Mutating a minibinder against an archaeal NAC domain

A glutamine sat midway along an exposed strand of our target, offering hydrogen bonds amid largely hydrophobic neighbours. That target was the NAC-A/B domain of the nascent polypeptide-associated complex protein from Methanosarcina mazei.

Target sequence: GMNPAKMKQMMKQMGIDVKELKDVEEVVIKTADSNIVIENANVTIMTVQGSETYQIVGDVKEVPKSLEI

Starting minibinder, 82 residues: ETEDIEVNAPLKNKRVIINVTKLELDSGKEFIVVYFLRKEGKEWKVKIHYLNAKGVDVNSPEVKRKVYRRLYLLFPLTALLQ

Modelled complex:
């Protein structure tokens, strides 16, 4: 597909900034029901119209009960 | 066995895409939305979790509109970055 530099330029023209966090070992999301631990995580920060979104892609070690999909 | 993906099992050793973002209501109140995304075959399974949402009516039309609008914005970006 598209090379990474060209993709980032296209997204920037759409008002989307993308930054990858390096050397992330794990991510923990603490909820009232349980802790969700993501290992081998790739974390990207997407800034859309001044609003940040953290995208985490990884292997889930724990998951909340009763996930609704 | 039709359960090779173990739909009812813990998601251990399963790759998941998680989008975490902050949303703001028209009143100025803020809360955090966590989108859990997993592709299963040709379908995407989505779970939405709310954090710091005390006092927020997550079933209100405003919350639903903003949550799904952000999901639809993030979803194509998620596919592009994979």
């Amino acid at each position: 597909g598209m090379n990474p530099a060209k993709m980032k330029q296209m997204m920037k023209q759409m008002g989307i900034d993308v930054k990858e966090l390096k050397d992330v070992e794990e991510v923990v999301i603490k909820t009232a029901d349980s802790n969700i631990v993501i290992e081998n995580a790739n974390v990207t920060i997407m800034t859309v119209q001044g609003s940040e979104t953290y995208q985490i892609v990884g292997d889930v070690k724990e998951v909340p009960k009763s996930l609704e999909i | 066995e039709t359960e090779d993906i173990e739909v009812n099992a813990p998601l251990k050793n399963k790759r998941v895409i998680i989008n975490v973002t902050k949303l703001e209501l028209d009143s100025g109140k803020e809360f955090i939305v966590v989108y859990f995304l997993r592709k299963e075959g040709k379908e995407w399974k989505v779970k939405i979790h709310y954090l710091n949402a005390k006092g927020v009516d997550v079933n209100s039309p405003e919350v639903k509109r903003k949550v799904y609008r952000r999901l639809y914005l993030l979803f194509p970006l998620t596919a592009l970055l994979q």

All structures and binding outcomes here were computed predictions, untested by experiment.

The glutamine was Gln55, and it hydrogen-bonded to binder Asn19 and Thr78. The binder's second strand paired with the target strand around it, the preceding loop followed target Gly58 to Val60, and the binder's helix lay against target Met11, Ile16, Met46 and Val48. Each mutant was made from the best binder so far, the incumbent, and compared with it. Every mutated residue belonged to the binder.

1. The first mutant changed Arg15 to Asn, Lys45 to Tyr and Leu81 to Asn. Loop residue Arg15 had formed a salt bridge with target Asp59, helical Leu81 had touched target Met11 and Met46, and Lys45 had no steady partner. Predicted binding was unchanged, so the start remained the incumbent. Asn15 and Tyr45 held no lasting contact, while Asn81 hydrogen-bonded to target Gln55. The pose shifted, and a new salt bridge from binder Lys14 to target Asp59 may have offset the losses.

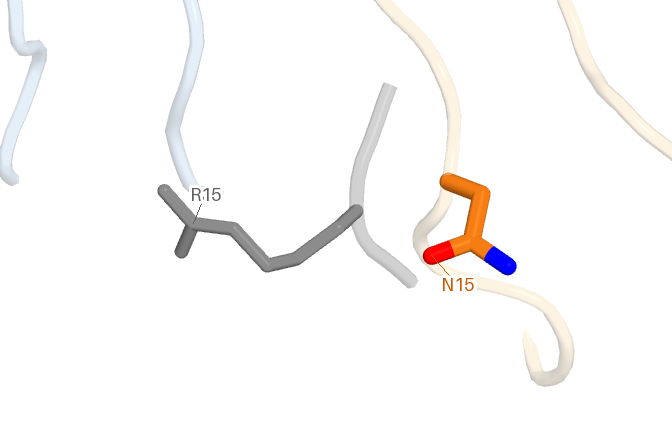
Arg15 to Asn, with the old binder laid onto the new pose, the old side chain gray and the new orange; target residues, blue in close-ups, were too distant to draw. Each close-up shows one of several predicted models, with close polar atoms joined by dashes; the discussion ignores those that don't recur across predictions.

2. Next came Val16 to Ile, Ile17 to Tyr and Leu77 to Val. On the target, Val16 had touched Val60, Ile17 had met Gln55 and Val57, and Leu77 had reached Met11, Ile16 and Met46. The set was predicted to be damaging. Tyr17 lost target Gln55, and the shorter Val77 lost target Ile16. The loop's backbone hydrogen bonds to target Gly58 and Val60 also disappeared, suggesting poorer pairing.

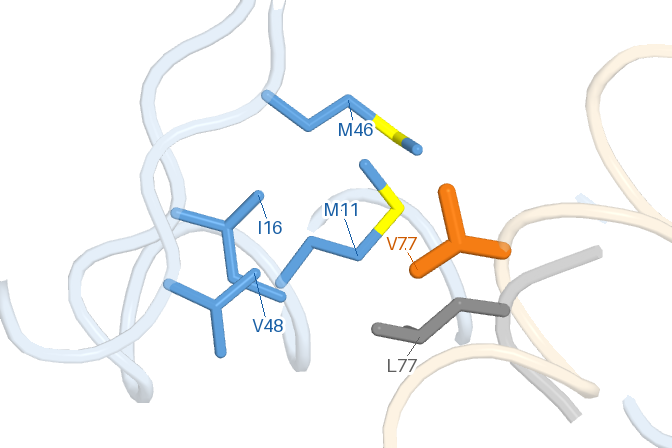
Leu77 to Val, with target Met11, Ile16, Met46 and Val48.

3. Across the binder's sheet, this mutant took Ile18 to Val, Phe36 to Ile and Lys47 to Arg. Ile18 had rested on target Ile38 and Ile56, Phe36 on target Ile36, and Lys47 on target Leu67. Predicted binding improved slightly, making this the incumbent. The smaller hydrophobic residues kept their partners, Arg47 formed a salt bridge with target Glu62, and binder Val34 reached target Ile29. Less bulk may have let the sheet settle more snugly.

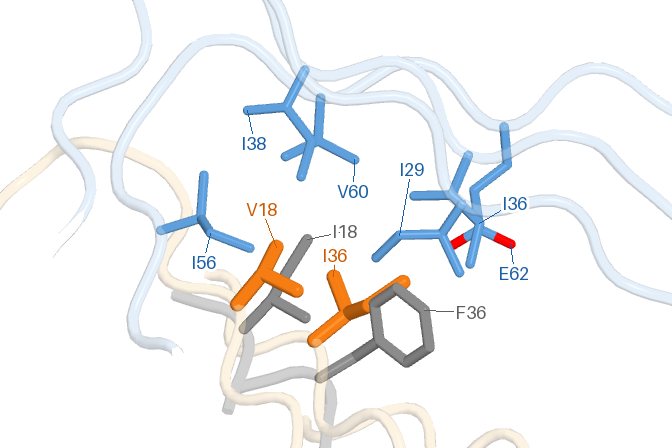
Ile18 to Val and Phe36 to Ile, with target Ile29, Ile36, Ile38 and Ile56.

4. A single mutation, Arg47 to Lys, reverted the fourth-strand residue paired with target Glu62. It was predicted to be tolerated, and the incumbent kept arginine. Lysine made the same salt bridge, so either positive side chain appeared to serve.

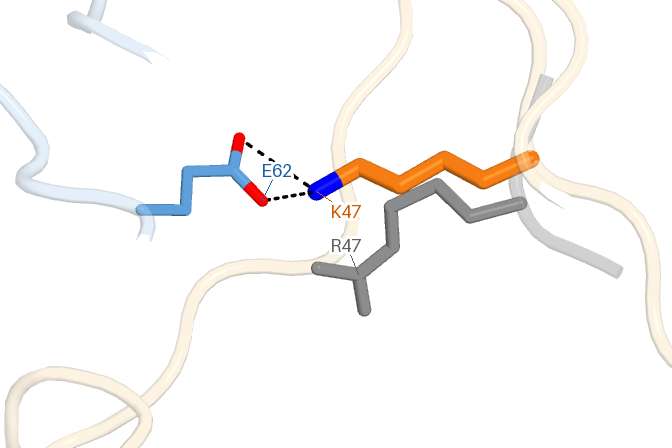
Arg47 to Lys, with target Glu62.

5. This mutant combined Asn13 to Ser, Val16 to Pro and Val20 to Ile. Asn13 had only grazed target Val57, while Val16 and Val20 had made backbone hydrogen bonds to target Gly58 and Tyr54, respectively. The combination was predicted to boost binding slightly and was carried forward. Those contacts survived, and the larger Ile20 reached target Ile29 and Ile56. Fuller hydrophobic packing was one plausible cause, and a loop stiffened by proline another.

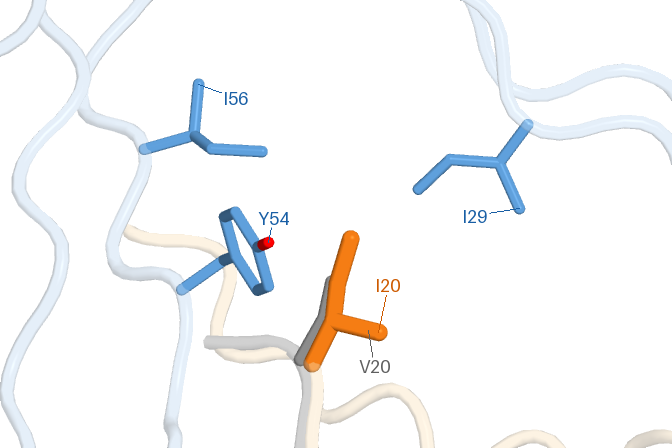
Val20 to Ile, with target Ile29, Tyr54 and Ile56.

6. Then came Arg15 to Phe, Ile20 to His and Arg38 to Phe. The arginines had paired with target Asp59 and Glu62, respectively, and Ile20 had lain against target Ile29 and Ile56. Predicted binding was reduced. Both salt bridges vanished, and His20 lost target Ile56. Removing charge beside acidic residues while adding polarity to a hydrophobic patch probably suited neither surface.

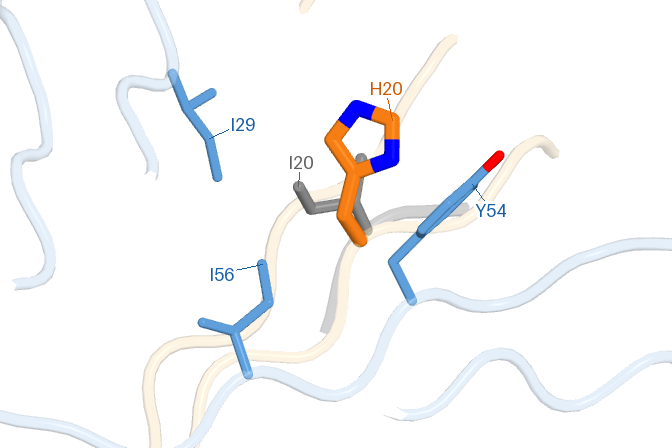
Ile20 to His, with target Ile29, Tyr54 and Ile56.

7. Here the mutations were Pro16 to Trp, Arg70 to His and Leu77 to Phe. Pro16 had touched target Val60, whereas both helix residues had only skimmed the target. Together they were predicted to diminish binding. His70 hydrogen-bonded to target Thr53 and Phe77 met target Met11 and Ile16, but binder Arg15 lost its salt bridge. Trp16 kept proline's contacts, though its bulk may have disturbed the neighbouring arginine.

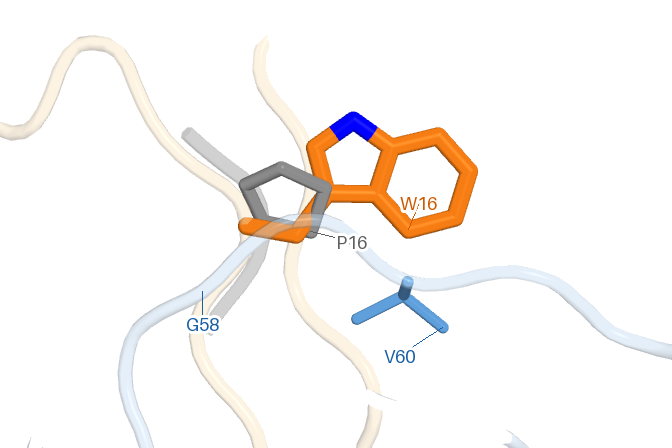
Pro16 to Trp, with target Gly58 and Val60.

8. Arg15 to Gln came with Val18 to Ile and Arg70 to Tyr. Arg15 had bonded to target Asp59 and the backbone of target Asn40 and Val57, Val18 had touched target Ile38, and Arg70 had brushed target Ser51 and Thr53. This mutant was predicted to be damaging. Ile18 and Tyr70 added contacts, but Gln15 traded the salt bridge for a hydrogen bond and released the target backbone. Weaker loop anchoring likely outweighed the gains.

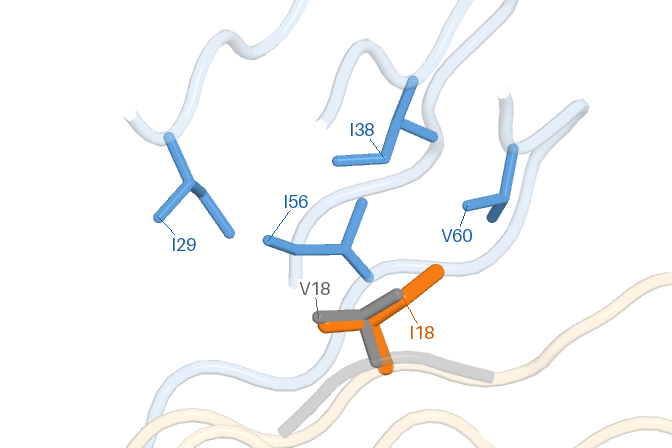
Val18 to Ile, with target Ile29, Ile38, Ile56 and Val60.

9. Phe75 to Ile altered a helix residue with no steady target contact. The mutation was predicted to be advantageous, and the mutant became the incumbent. Ile75 stayed clear of the target too, although binder Leu74 now touched target Thr53. Direct contacts did not explain the gain; the helix may have been seated differently.

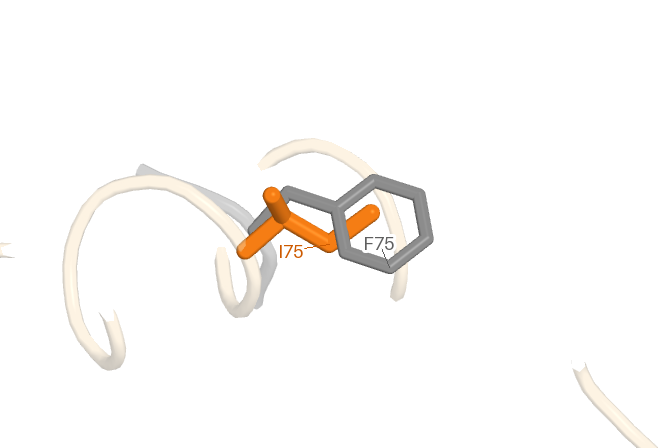
Phe75 to Ile, with no target residue near enough to draw.

10. The next mutant carried Arg38 to Glu, Pro61 to Glu and Leu77 to Ile. Third-strand Arg38 had hydrogen-bonded to the backbone of target Val60, Leu77 had touched target Ile16, and Pro61 had no partner. Predicted binding was unchanged, and the incumbent stayed. Ile77 preserved the hydrophobic contact, Glu61 remained uninvolved and Glu38 merely grazed target Val60, suggesting that the arginine's bond was dispensable.

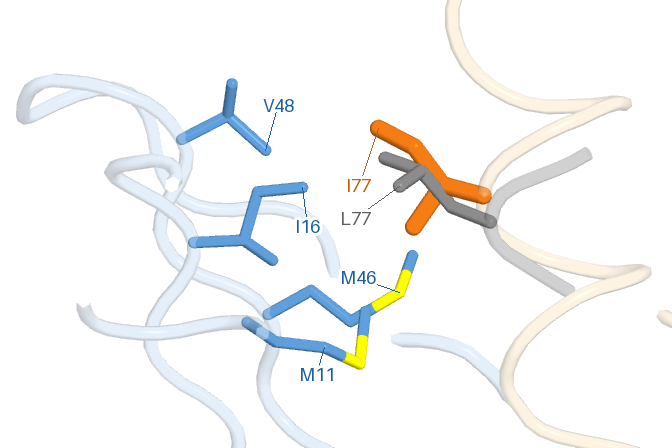
Leu77 to Ile, with target Met11, Ile16, Met46 and Val48.

11. Ser13 to Trp was joined by Ile17 to Met and Asn19 to Glu. Ser13 had scarcely reached the target, while both strand residues had contacted target Gln55. The trio was predicted to diminish binding. Glu19 kept its contacts, Met17 lost the glutamine, and Trp13 found no partner. Binder Arg15 also lost its bonds to target Asn40 and Asp59, which pointed to a displaced loop.

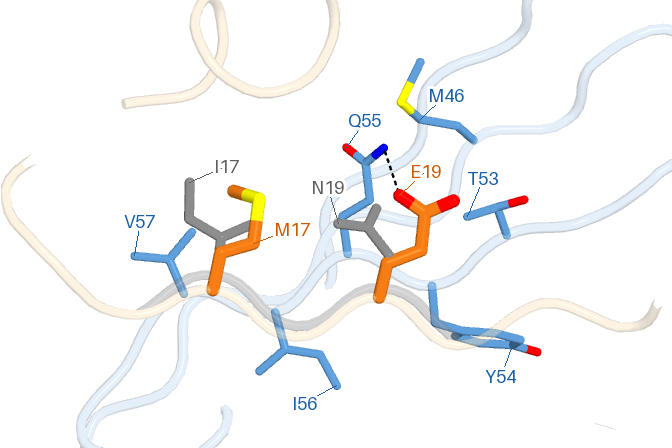
Asn19 to Glu and Ile17 to Met, with target Thr53, Gln55 and Val57.

12. This set comprised Arg15 to Asn, Pro16 to Ser and Leu80 to Phe. The loop pair had held target Asn40 and Val57 through Val60, and helical Leu80 had touched target Met7. Predicted binding was reduced. Ser16 retained proline's contacts and Phe80 moved onto target Met10 and Met11. The short, neutral Asn15 made neither arginine's salt bridge nor its hydrogen bonds, a likely cost in this pose.

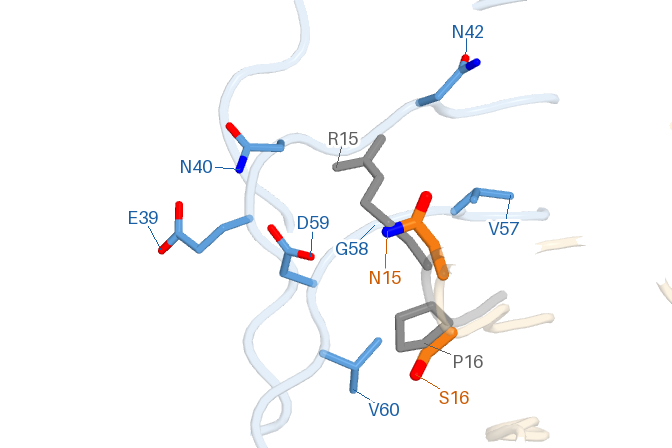
Arg15 to Asn and Pro16 to Ser, with target Asn40, Val57, Gly58, Asp59 and Val60.

13. Next were Asn19 to Phe, Leu74 to Asp and Leu77 to Ile. Asn19 had hydrogen-bonded to target Gln55, Leu74 had leaned on target Thr53, and Leu77 on target Ile16. The mutations were predicted to be damaging. Phe19 kept only target Thr53, Asp74 had no steady contact, and Ile77 just brushed target Met46. Since Ile77 had appeared in a tolerated mutant, suspicion fell on the new charge or the lost hydrogen bond.

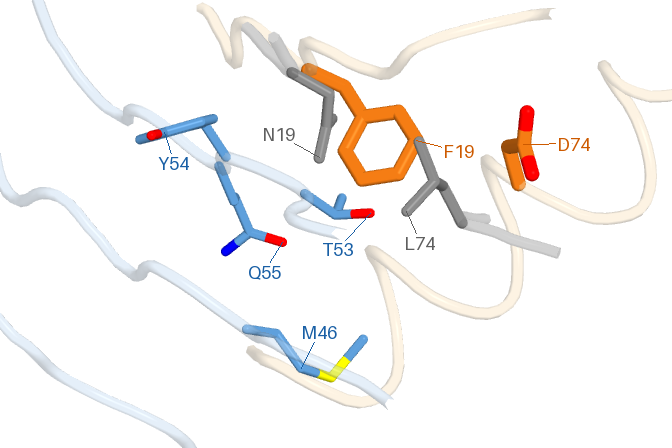
Asn19 to Phe and Leu74 to Asp, with target Met46, Thr53, Tyr54 and Gln55.

14. His49 to Arg changed a fourth-strand residue that had touched target Ile36 and hydrogen-bonded to target Glu62. It left predicted binding unchanged and was not kept. Arg49 formed a salt bridge with that glutamate and hydrogen bonds to target Thr31 and Ser34. Binder Val18, Val34 and Ile36 each lost some packing, perhaps cancelling the polar gains.

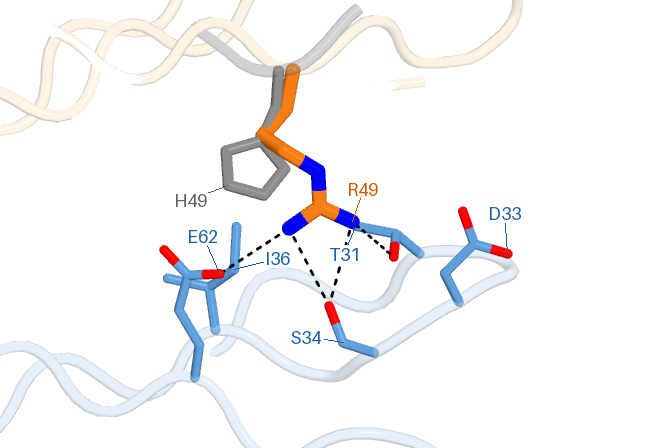
His49 to Arg, with target Thr31, Ser34, Ile36 and Glu62.

15. Another mutant took Lys22 to Arg, Leu74 to Asn and Pro76 to Phe. Lys22 had grazed target Ser51 and Glu52, Leu74 had touched target Thr53, and Pro76 had no partner. Predicted binding was improved, giving a new incumbent. None of the new side chains engaged the target firmly, although binder Leu73 gained target Val48. Contacts explained little, but removing a proline, which interrupts helical hydrogen bonding, may have steadied the helix.

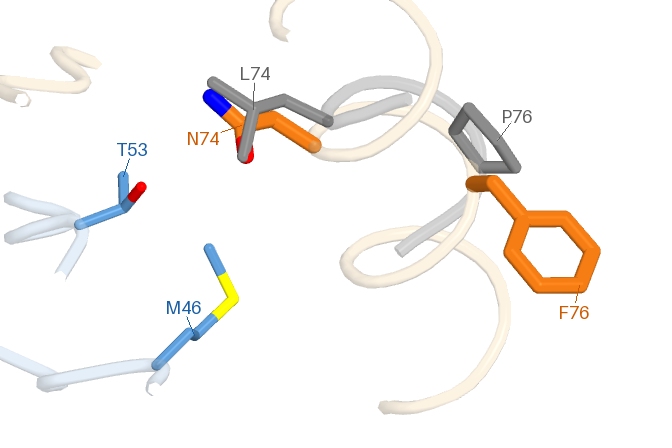
Leu74 to Asn and Pro76 to Phe, with target Met46 and Thr53.

16. Arg15 to Val accompanied Ile17 to Tyr and Leu81 to Ile. Arg15 had held target Asp59 and nearby backbone, Ile17 had covered target Gln55 and Val57, and Leu81 had met target Met11 and Val18. These changes were predicted to diminish binding. Tyr17 and Ile81 kept those partners, but Val15 lost contact and binder Pro16 lost its bond to target Gly58. A loosened loop again seemed the likeliest cause.

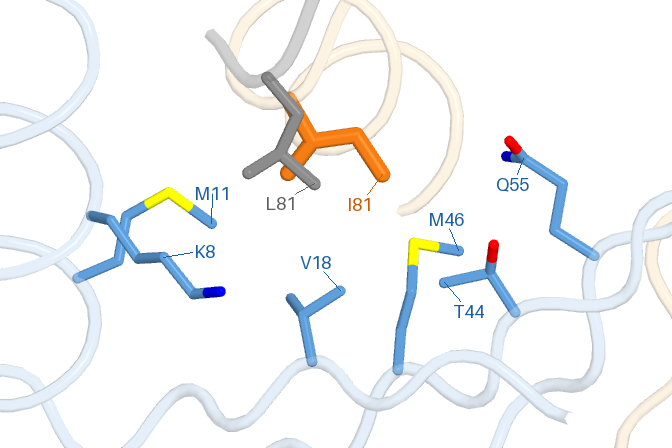
Leu81 to Ile, with target Met11, Val18 and Met46.

17. This mutant changed Pro10 to Lys, Asn19 to Phe and Asn74 to Leu. Loop residue Pro10 had no partner, Asn19 had hydrogen-bonded to target Gln55, and Asn74 had skimmed target Met46 and Thr53. The set was predicted to be tolerated, leaving the incumbent in place. Phe19 lay across target Met46, Thr53 and Gln55, and Leu74 regained target Thr53. Packing may have replaced the hydrogen bond, making Asp74 the likelier liability in mutant 13.

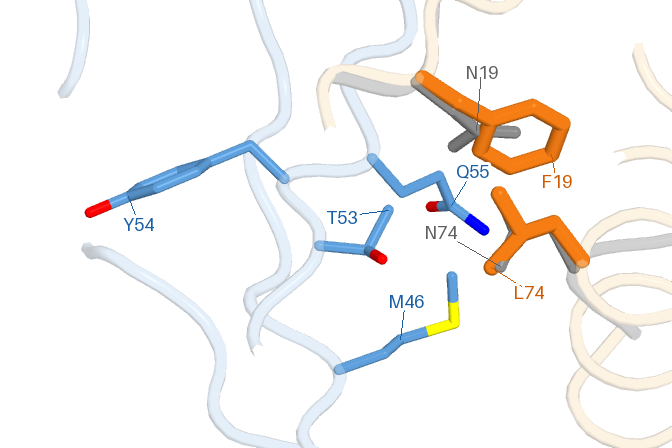
Asn19 to Phe and Asn74 to Leu, with target Met46, Thr53, Tyr54 and Gln55.

The best design overall was mutant 15, which also inherited the mutations of mutants 3, 5 and 9. Its predicted binding was greatly improved over the start, and its interface was modelled with confidence.

Final sequence: ETEDIEVNAPLKSKRPIVNITRLELDSGKEFIVVYILRKEGKEWKVRIHYLNAKGVDVNSPEVKRKVYRRLYLNIFLTALLQ

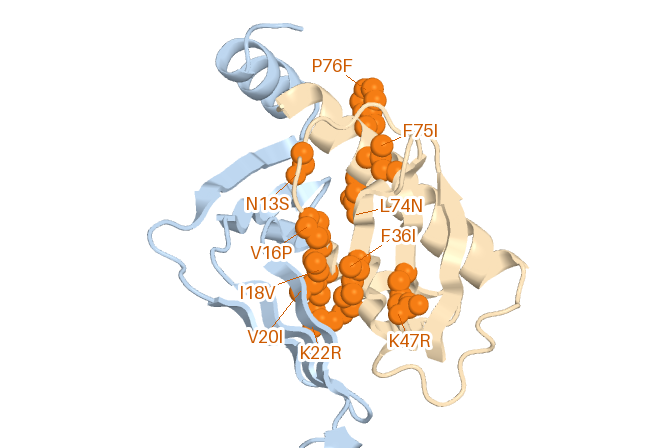
The whole final complex, with the target pale blue, the binder pale orange and side chains that differed from the start as orange spheres.

So what did this target want? The predictions favored a binder whose backbone at positions 16, 18 and 20 paired with target Gly58, Ile56 and Tyr54. Branched hydrophobic side chains, binder Val18, Ile20, Val34 and Ile36, covered the target's isoleucine patch, while binder Ile17 lay on target Val57. Small polar binder residues, Asn19, Thr21 and Thr78, met target Gln55 and Thr53, although phenylalanine at 19 was tolerated in one combination.

The favored binder also offered Arg15 to target Asp59 and a positive residue at 47 to target Glu62. Its helix laid leucines 73, 77, 80 and 81 across the target's methionine-rich surface, with isoleucine preferred over phenylalanine at the non-contacting position 75.

The predictions argued against loosening the loop around binder Arg15, whose replacement was tolerated only when the pose shifted. More tentatively, because these mutations came in groups, they disfavored tryptophan at binder position 16, tyrosine or methionine at 17, histidine at 20 and aspartate at 74.